Researcher: A phenylalanine on a target helix sits among several side chains of this nanobody. The target is a putative YheO-like domain-containing protein from Alphaproteobacteria.

Target sequence: MFRKRYKKDPDPTIGRGTVVPLVHGLSEALGPDYCILFYALTGGREARVAAVANGALAGLAVGDAAPEADRAAIDESLNPGAPGSLQYFSITAAGRRLRSDLIRIDGAGDAPPGFLVLHYDMARVELLQELVSHLTGGRSPEVAQDAAARADGLVEQGLQRAAQHLGKPLSFAGKVEKIQVVEWLDREGFFLFKGAVEALAREMGNTKYTIYAYLRESRMRSPD

Starting nanobody: DVQLVESGGGSVQAGGSLRLSCAASGRPGKINGTAWFRQAPGKEREFVVAIQSSTGKPSYADSVKGRFTISVDNAKDTVYLQMNSLKPEDTAVYYCAARAKDSPDDEDTIYWGLGTQVTVSS

In silico complex, binder last:
């Protein structure tokens, strides 16, 4: 026995009461380098921000239309057979580089899907890359070319150190050993380098999605 | 399933050579990497050498670099280990291992041979 009043439920959009606490809760848990937002589809399949935390990071507010990168990811997630989550990179109008994760959330019954997006601000990673370039002593044009080659070299050296630490090629590691290697590399800052996940996936003989699963598992486990 | 049969083991004096073979059967086209491991008495199994099918690039343990050479004969689905300048510390059972994608998940299966004995006397 619920309704003493003869008014209809004023909120026809199922899930808004759940989405706002989720967005803000994730923002609190993940910290200031993340913008967390939820897109709802309106009328003719236009995606608009229904909830956002730390929106200034991505230049987005409630009611805004999805930027081109987010729209492209939404469209890709709706293709038949597409996975329920996608990872991509984008650049804000202000030039901020973001690493983004889109998660499609299917609606109940005939309700349209929504999309949870996590934008990670790459500024700290880019600062680290710039500091490494300066510490290696290059000039700007030659430094840019040398820095790209040296970043690839640092990824390769990280893989070599991981194989030496393991005592065998990473491709011959069992699952438990692979998770331990991922944990070790994560502590070394290996995954801050561009292309690091893809390089490790190739070396282990796995997809990048498996590497992300290993990262999640290693980070959920406390050392103690 | 992938099946591996090692051969070519035996006894040799220090400084000698042996050539080990690892013949793959069953579904050898699923193999994406092959390796040799060895286990000396009282010791844990250790890595010797590996080769990736996709690149053909070998990787050697430091203890055998320059003395051992891995090669592949794709027509015979066979991997060879040429062992030169053998030392008594190379005495071990040598195992062939193959990495293959056998299931729909993203984890490879590692298949092992039964091993072949190599004995290097002083």
């Amino acid at each position: 026995m619920f309704r003493k009043r003869y008014k209809k439920d004023p909120d026809p959009t199922i899930g808004r009461g759940t989405v706002v606490p989720l967005v803000h809760g994730l923002s609190e848990a993940l910290g200031p380098d993340y913008c967390i937002l939820f897109y709802a589809l309106t009328g003719g399949r236009e995606a608009r921000v229904a909830a956002v935390a730390n929106g200034a990071l991505a230049g987005l507010a409630v009611g805004d239309a999805a930027p081109e990168a987010d729209r492209a990811a939404i469209d890709e997630s709706l293709n038949p057979g597409a996975p329920g989550s996608l990872q991509y990179f984008s650049i804000t109008a202000a030039g901020r580089r973001l690493r983004s994760d889109l998660i499609r959330i299917d609606g109940a019954g005939d309700a349209p899907p929504g999309f949870l997006v996590l934008h990670y601000d790459m500024a700290r990673v880019e600062l680290l890359q710039e500091l490494v370039s300066h510490l290696t002593g290059g000039r700007s044009p030659e430094v840019a070319q040398d820095a790209a080659a040296r970043a690839d070299g640092l990824v390769e050296q990280g893989l070599q150190r991981a194989a030496q630490h393991l005592g065998k090629p990473l491709s011959f590691a069992g699952k438990v050993e692979k998770i331990q290697v991922v944990e070790w590399l994560d502590r070394e800052g290996f995954f801050l380098f561009k292309g690091a996940v893809e390089a490790l996936a190739r070396e282990m003989g796995n997809t990048k999605y498996t590497i992300y699963a290993y990262l999640r598992e290693s980070r959920m486990r406390s050392p103690d | 399933d992938v099946q591996l049969v090692e051969s070519g083991g035996g006894s040799v004096q220090a400084g000698g050579s042996l050539r080990l073979s690892c013949a793959a059967s069953g579904r050898p086209g699923k193999i994406n990497g092959t390796a040799w491991f060895r286990q000396a008495p009282g010791k844990e199994r250790e890595f010797v050498v590996a080769i990736q099918s996709s690149t053909g690039k070998p990787s050697y343990a430091d203890s055998v670099k320059g003395r051992f050479t891995i090669s592949v004969d794709n027509a015979k689905d066979t991997v060879y280990l040429q062992m030169n300048s053998l030392k008594p510390e190379d005495t071990a059972v040598y195992y062939c291992a193959a990495r293959a994608k056998d299931s729909p998940d993203d984890e490879d299966t590692i298949y092992w041979g039964l091993g072949t004995q190599v004995t290097v006397s002083s």

What surrounds that ring?

Modeller: Target Phe172 meets binder Ala35, Phe37, Arg99 and Ile110. All structures and outcomes here are computed predictions about the interface, not measurements. Numbering runs sequentially along each chain, without an antibody scheme; residues numbered 160 upward are the target's, and the others named are the binder's.

Researcher: What about p.Thr34Ser with p.Ile110Tyr? Thr34 in CDR1 grazes Phe172, and Ile110 in CDR3 rests against it.

Modeller: Predicted affinity decreases sharply. No reliable pose emerges, so contacts cannot say which swap is responsible.

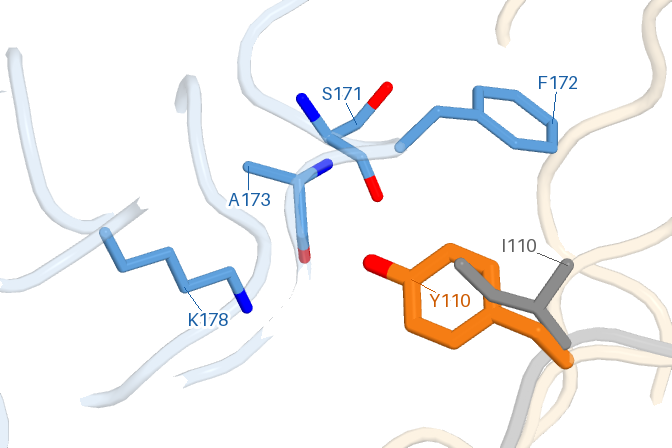
Swap p.Ile110Tyr near Ser171 and Phe172, with the old side chain gray, the new orange and target residues blue. Here and below, any dashes link polar atoms that lie close in one sampled model; the description keeps to bonds found in a majority of the models.

Researcher: And p.Ser59Met? This CDR2 serine has no stable contact.

Modeller: It is predicted to improve binding and becomes the working design. Met59 lies against Ala163, Gly167, Lys168 and Pro169, its flexible, nonpolar chain probably covering surface that serine cannot reach. Elsewhere, Ala50 meets Pro169 and Phe172, and Gln52 hydrogen-bonds to Glu203, while Phe37 leaves Lys168 and Asp106 leaves Asn206.

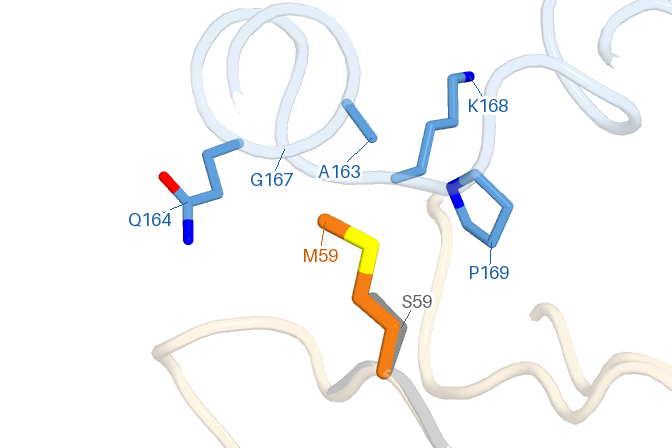
Swap p.Ser59Met near target Ala163, Gly167, Lys168 and Pro169.

Researcher: What of p.Ala50Phe with p.Met59Tyr, where both old residues touch Pro169?

Modeller: This is a much poorer predicted binder, with no dependable placement. Two added rings may crowd that patch.

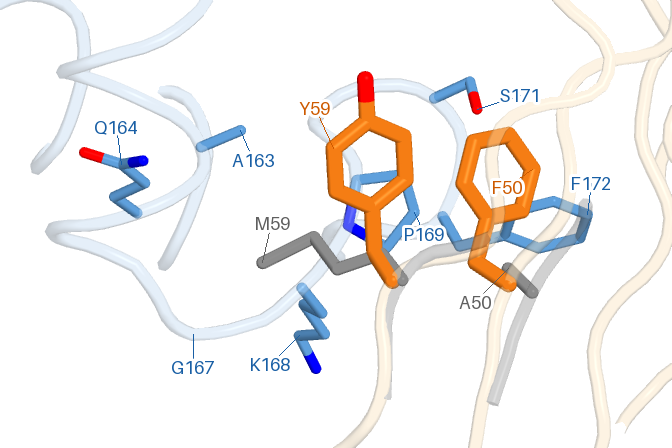
Swaps p.Ala50Phe and p.Met59Tyr near target Pro169 and Phe172.

Researcher: Take p.Glu107Trp with p.Asp108Thr, in CDR3. Glu107 now hydrogen-bonds to Asn206, Thr207 and Thr210, and Asp108 pairs backbones with Gly205.

Modeller: By the model, binding is far less likely, and the pose is unresolved. Tryptophan presumably cannot replace a carboxylate that accepts several hydrogen bonds, though either swap may contribute.

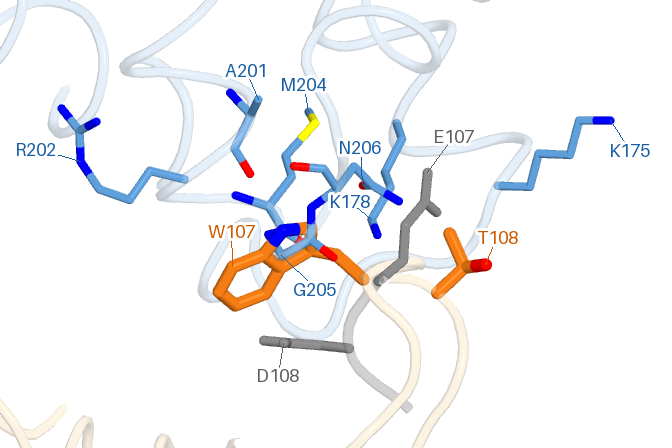
Swaps p.Glu107Trp and p.Asp108Thr near target Gly205 and Asn206.

Researcher: How about p.Ala50Phe with p.Glu107Leu, changing the alanine on Pro169 and that same glutamate?

Modeller: Predicted affinity decreases greatly, leaving no trustworthy pose. Crowding at 50 or lost hydrogen bonds at 107 could explain it.

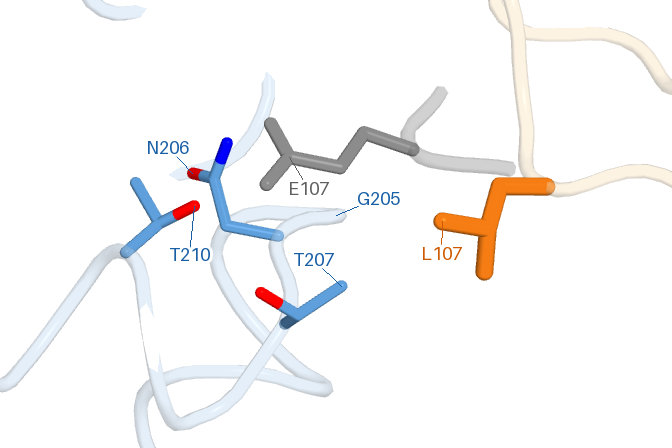
Swap p.Glu107Leu near target Asn206, Thr207 and Thr210.

Researcher: And p.Asn32Glu with p.Gln52Lys? Asn32 in CDR1 has no regular partner; Gln52 in CDR2 hydrogen-bonds to Glu203.

Modeller: Predicted affinity increases, and both swaps join the working design. Lys52 forms a salt bridge with Glu203, while Glu32 remains unengaged. Charge pairing is the likely reason, although no design separates the two.

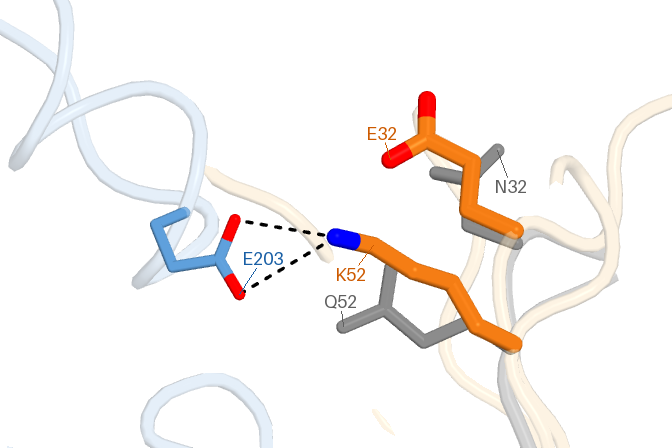
Swaps p.Gln52Lys and p.Asn32Glu, with target Glu203.

Researcher: What about p.Thr34Val with p.Met59Thr? Thr34 skims Phe172, and Met59 covers the patch from Ala163 to Pro169.

Modeller: The pair is predicted to impair binding. Val34 still only skims the ring, Thr59 loses the patch, and Arg99 drops a hydrogen bond to Ser171. Threonine is probably too short at 59.

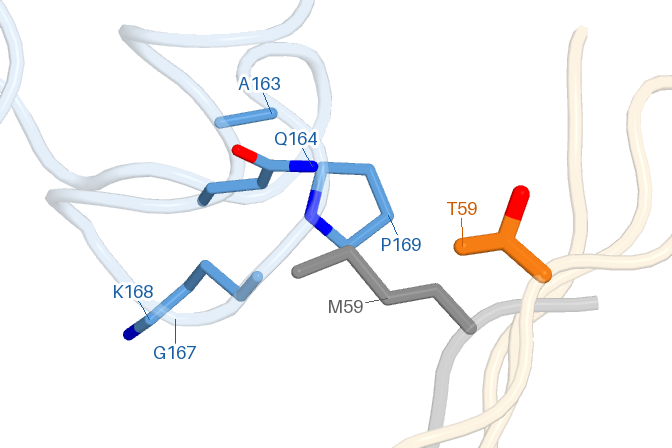
Swap p.Met59Thr near target Ala163, Lys168 and Pro169.

Researcher: Consider p.Ala50Tyr with p.Ala98Tyr. Ala50 touches Pro169 and Phe172; Ala98 in CDR3 just reaches Phe172.

Modeller: It is a poorer predicted binder. Tyr50 keeps both partners and Tyr98 holds none. Trp112 gains Phe172, but Arg99 loses its Ser171 bond and Glu107 its close fit against Thr207. The added bulk may shift CDR3.

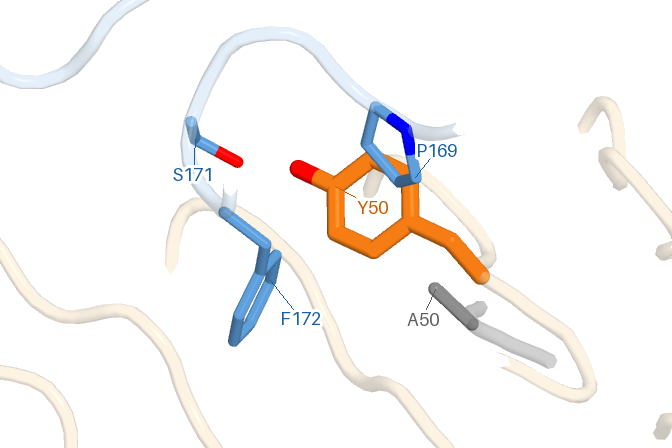
Swap p.Ala50Tyr near target Pro169 and Phe172.

Researcher: What does p.Gly33Ser do? This CDR1 glycine brushes Phe172.

Modeller: Predicted affinity is about unchanged, so Gly33 stays. Ser33 settles against the ring and Arg99 reaches Gly205, but Arg99 loses its Ser171 bond, perhaps offsetting those gains.

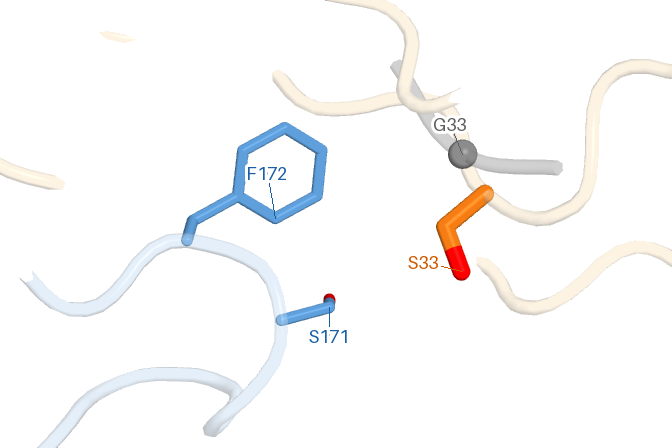
Swap p.Gly33Ser near target Ser171 and Phe172.

Researcher: And p.Met59Ser with p.Arg99Val? Met59 covers its patch, while Arg99 in CDR3 bonds to Ser171 and leans on it and Phe172.

Modeller: This design is less likely to bind, by the model. Ser59 disengages, Val99 retains only Phe172, and Ala50 loses that ring. Losing methionine is a plausible cause, given its earlier gain alone.

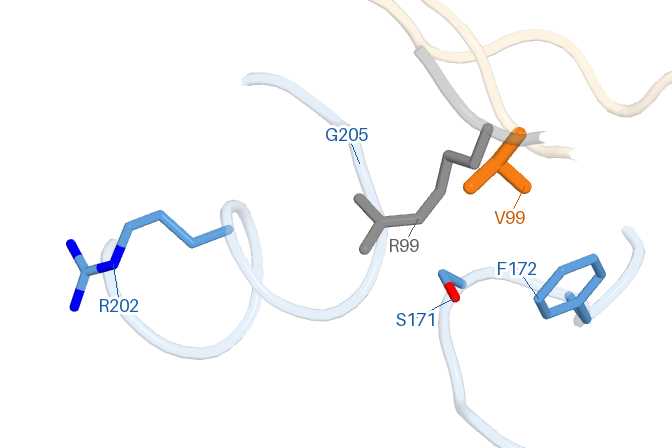
Swap p.Arg99Val near target Ser171 and Phe172.

Researcher: What of p.Lys57Asn with p.Ile110Tyr? Lys57 in CDR2 grazes Gln160, and Ile110 sits against Phe172.

Modeller: Predicted affinity decreases. Asn57 has no lasting contact, while Tyr110 keeps Phe172 and hydrogen-bonds to the Ser171 backbone. These contacts do not readily explain the decline.

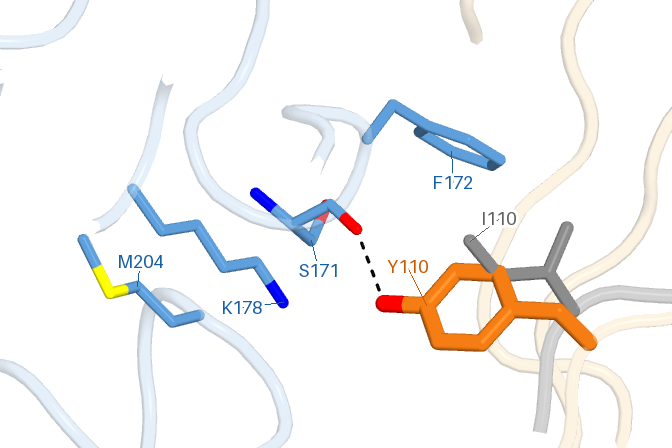
Swap p.Ile110Tyr near target Ser171 and Phe172.

Researcher: How about p.Arg99Val with p.Asp108Ser? Arg99 engages Ser171 and Phe172; Asp108 bonds to Gly205.

Modeller: This is a better predicted binder and becomes the working design. Val99 touches Ser171 and Phe172 without the hydrogen bond, Ser108 preserves the backbone bond to Gly205, and Ala50 loses Phe172. No new contact explains the gain. Removing two charges may make this surface easier to bury, but neither swap can be credited alone.

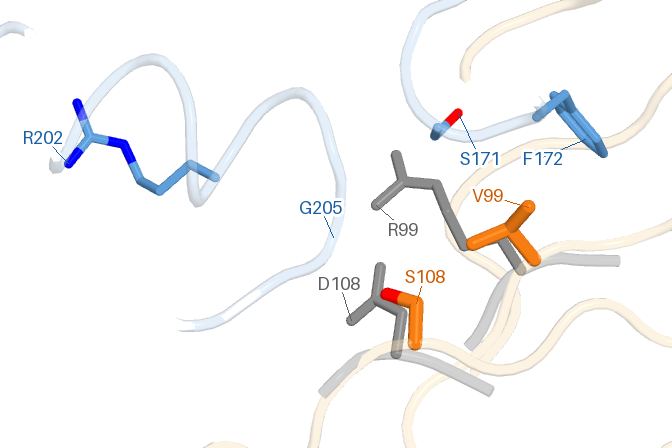
Swaps p.Arg99Val and p.Asp108Ser near target Ser171, Phe172 and Gly205.

Researcher: Take p.Glu107Thr with p.Ser108Asn. Glu107 bonds to Asn206, Thr207 and Thr210, and Ser108 to Gly205.

Modeller: Together they are predicted to impair binding. Thr107 merely brushes Gly205, Asn108 touches it without the backbone bond, and Ala97 loses Phe172. Threonine is polar but probably lacks glutamate's reach.

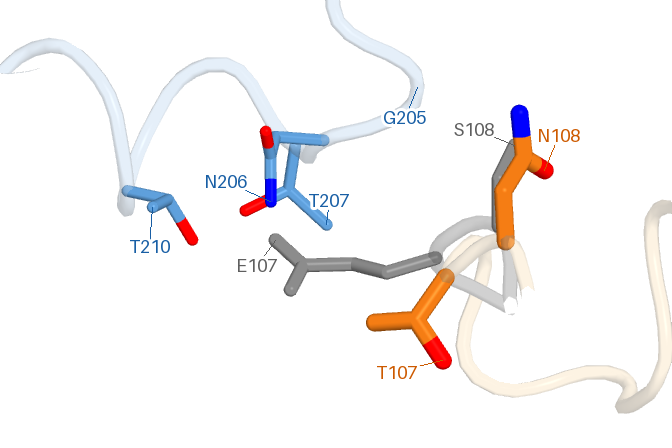
Swaps p.Glu107Thr and p.Ser108Asn near target Gly205, Asn206 and Thr207.

Researcher: And p.Ala98Val with p.Glu107Leu? Ala98 skims Phe172, and Glu107 holds those same bonds.

Modeller: Binding is far less likely, by the model, with no credible pose. Leucine's side chain cannot hydrogen-bond, a likely cause, though valine may contribute.

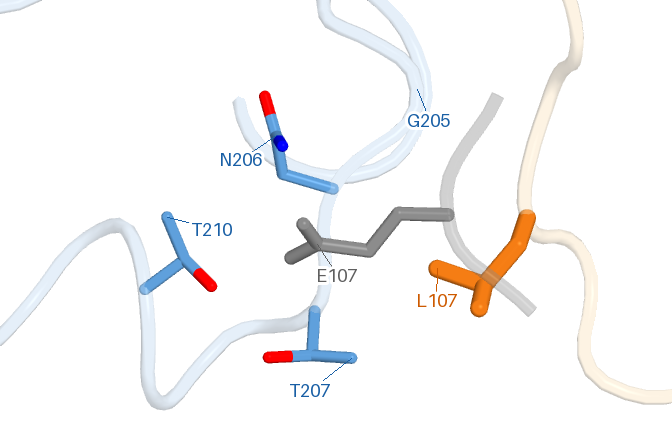
Swap p.Glu107Leu near target Asn206, Thr207 and Thr210.

Researcher: What about p.Ala35Ile, where the CDR1 alanine lies against Phe172?

Modeller: Predicted affinity decreases steeply from this swap alone, and placement becomes uncertain. The ring probably leaves room for a methyl group but not a larger, branched chain.

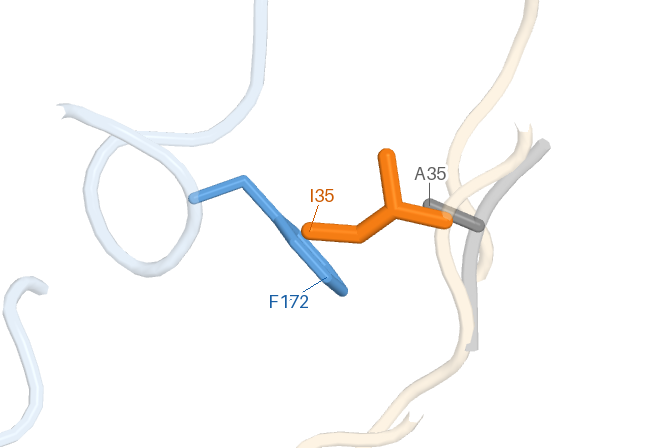
Swap p.Ala35Ile near target Phe172.

Researcher: And p.Asp106Gly? This CDR3 aspartate has no consistent contact in the working design.

Modeller: Predicted binding hardly moves, so Asp106 stays. Gly106 only grazes Thr207, suggesting this side chain now matters little.

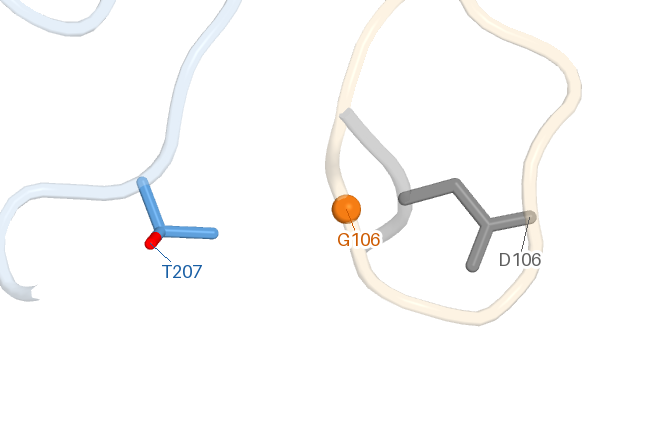
Swap p.Asp106Gly near target Thr207.

Researcher: How does p.Gly33Ser fare in this working design, where Gly33 still brushes Phe172?

Modeller: It is about as likely to bind, by the model, and is not kept. Ser33 again rests on the ring, apparently adding little.

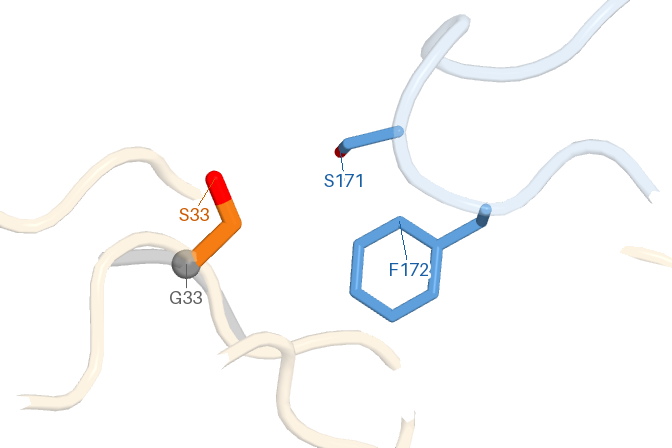
Swap p.Gly33Ser beside target Ser171 and Phe172.

Researcher: Which design is best overall?

Modeller: The one carrying p.Asn32Glu, p.Gln52Lys, p.Ser59Met, p.Arg99Val and p.Asp108Ser. It is a far better predicted binder than the start, with moderate confidence in its modelled interface.

Final sequence: DVQLVESGGGSVQAGGSLRLSCAASGRPGKIEGTAWFRQAPGKEREFVVAIKSSTGKPMYADSVKGRFTISVDNAKDTVYLQMNSLKPEDTAVYYCAAVAKDSPDDESTIYWGLGTQVTVSS

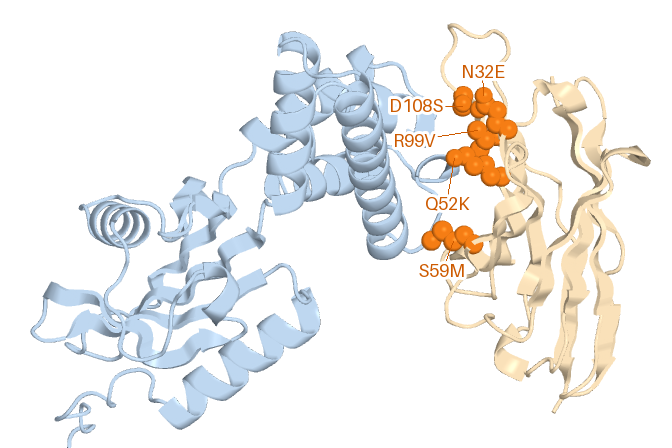
The final complex, with the target pale blue, the binder pale orange and changed side chains as orange spheres.

Researcher: What does this target want from a binder?

Modeller: The predictions favor a nonpolar cradle for target Phe172, made of binder Ala35, Phe37, Ala97, Val99 and Ile110. Beside it, framework Phe37 and Phe47, a small Ala50 and a long, flexible Met59 cover the Lys168 and Pro169 region. On the polar side, they favor Lys52 opposite Glu203, Glu107 bonding to Asn206, Thr207 and Thr210, and a residue at 108 that keeps the backbone bond to Gly205.

They disfavor isoleucine at 35. From paired swaps, and so less certainly, they also disfavor shortening Met59, replacing Glu107, or putting aromatic rings at 50, 59, 98 or 110.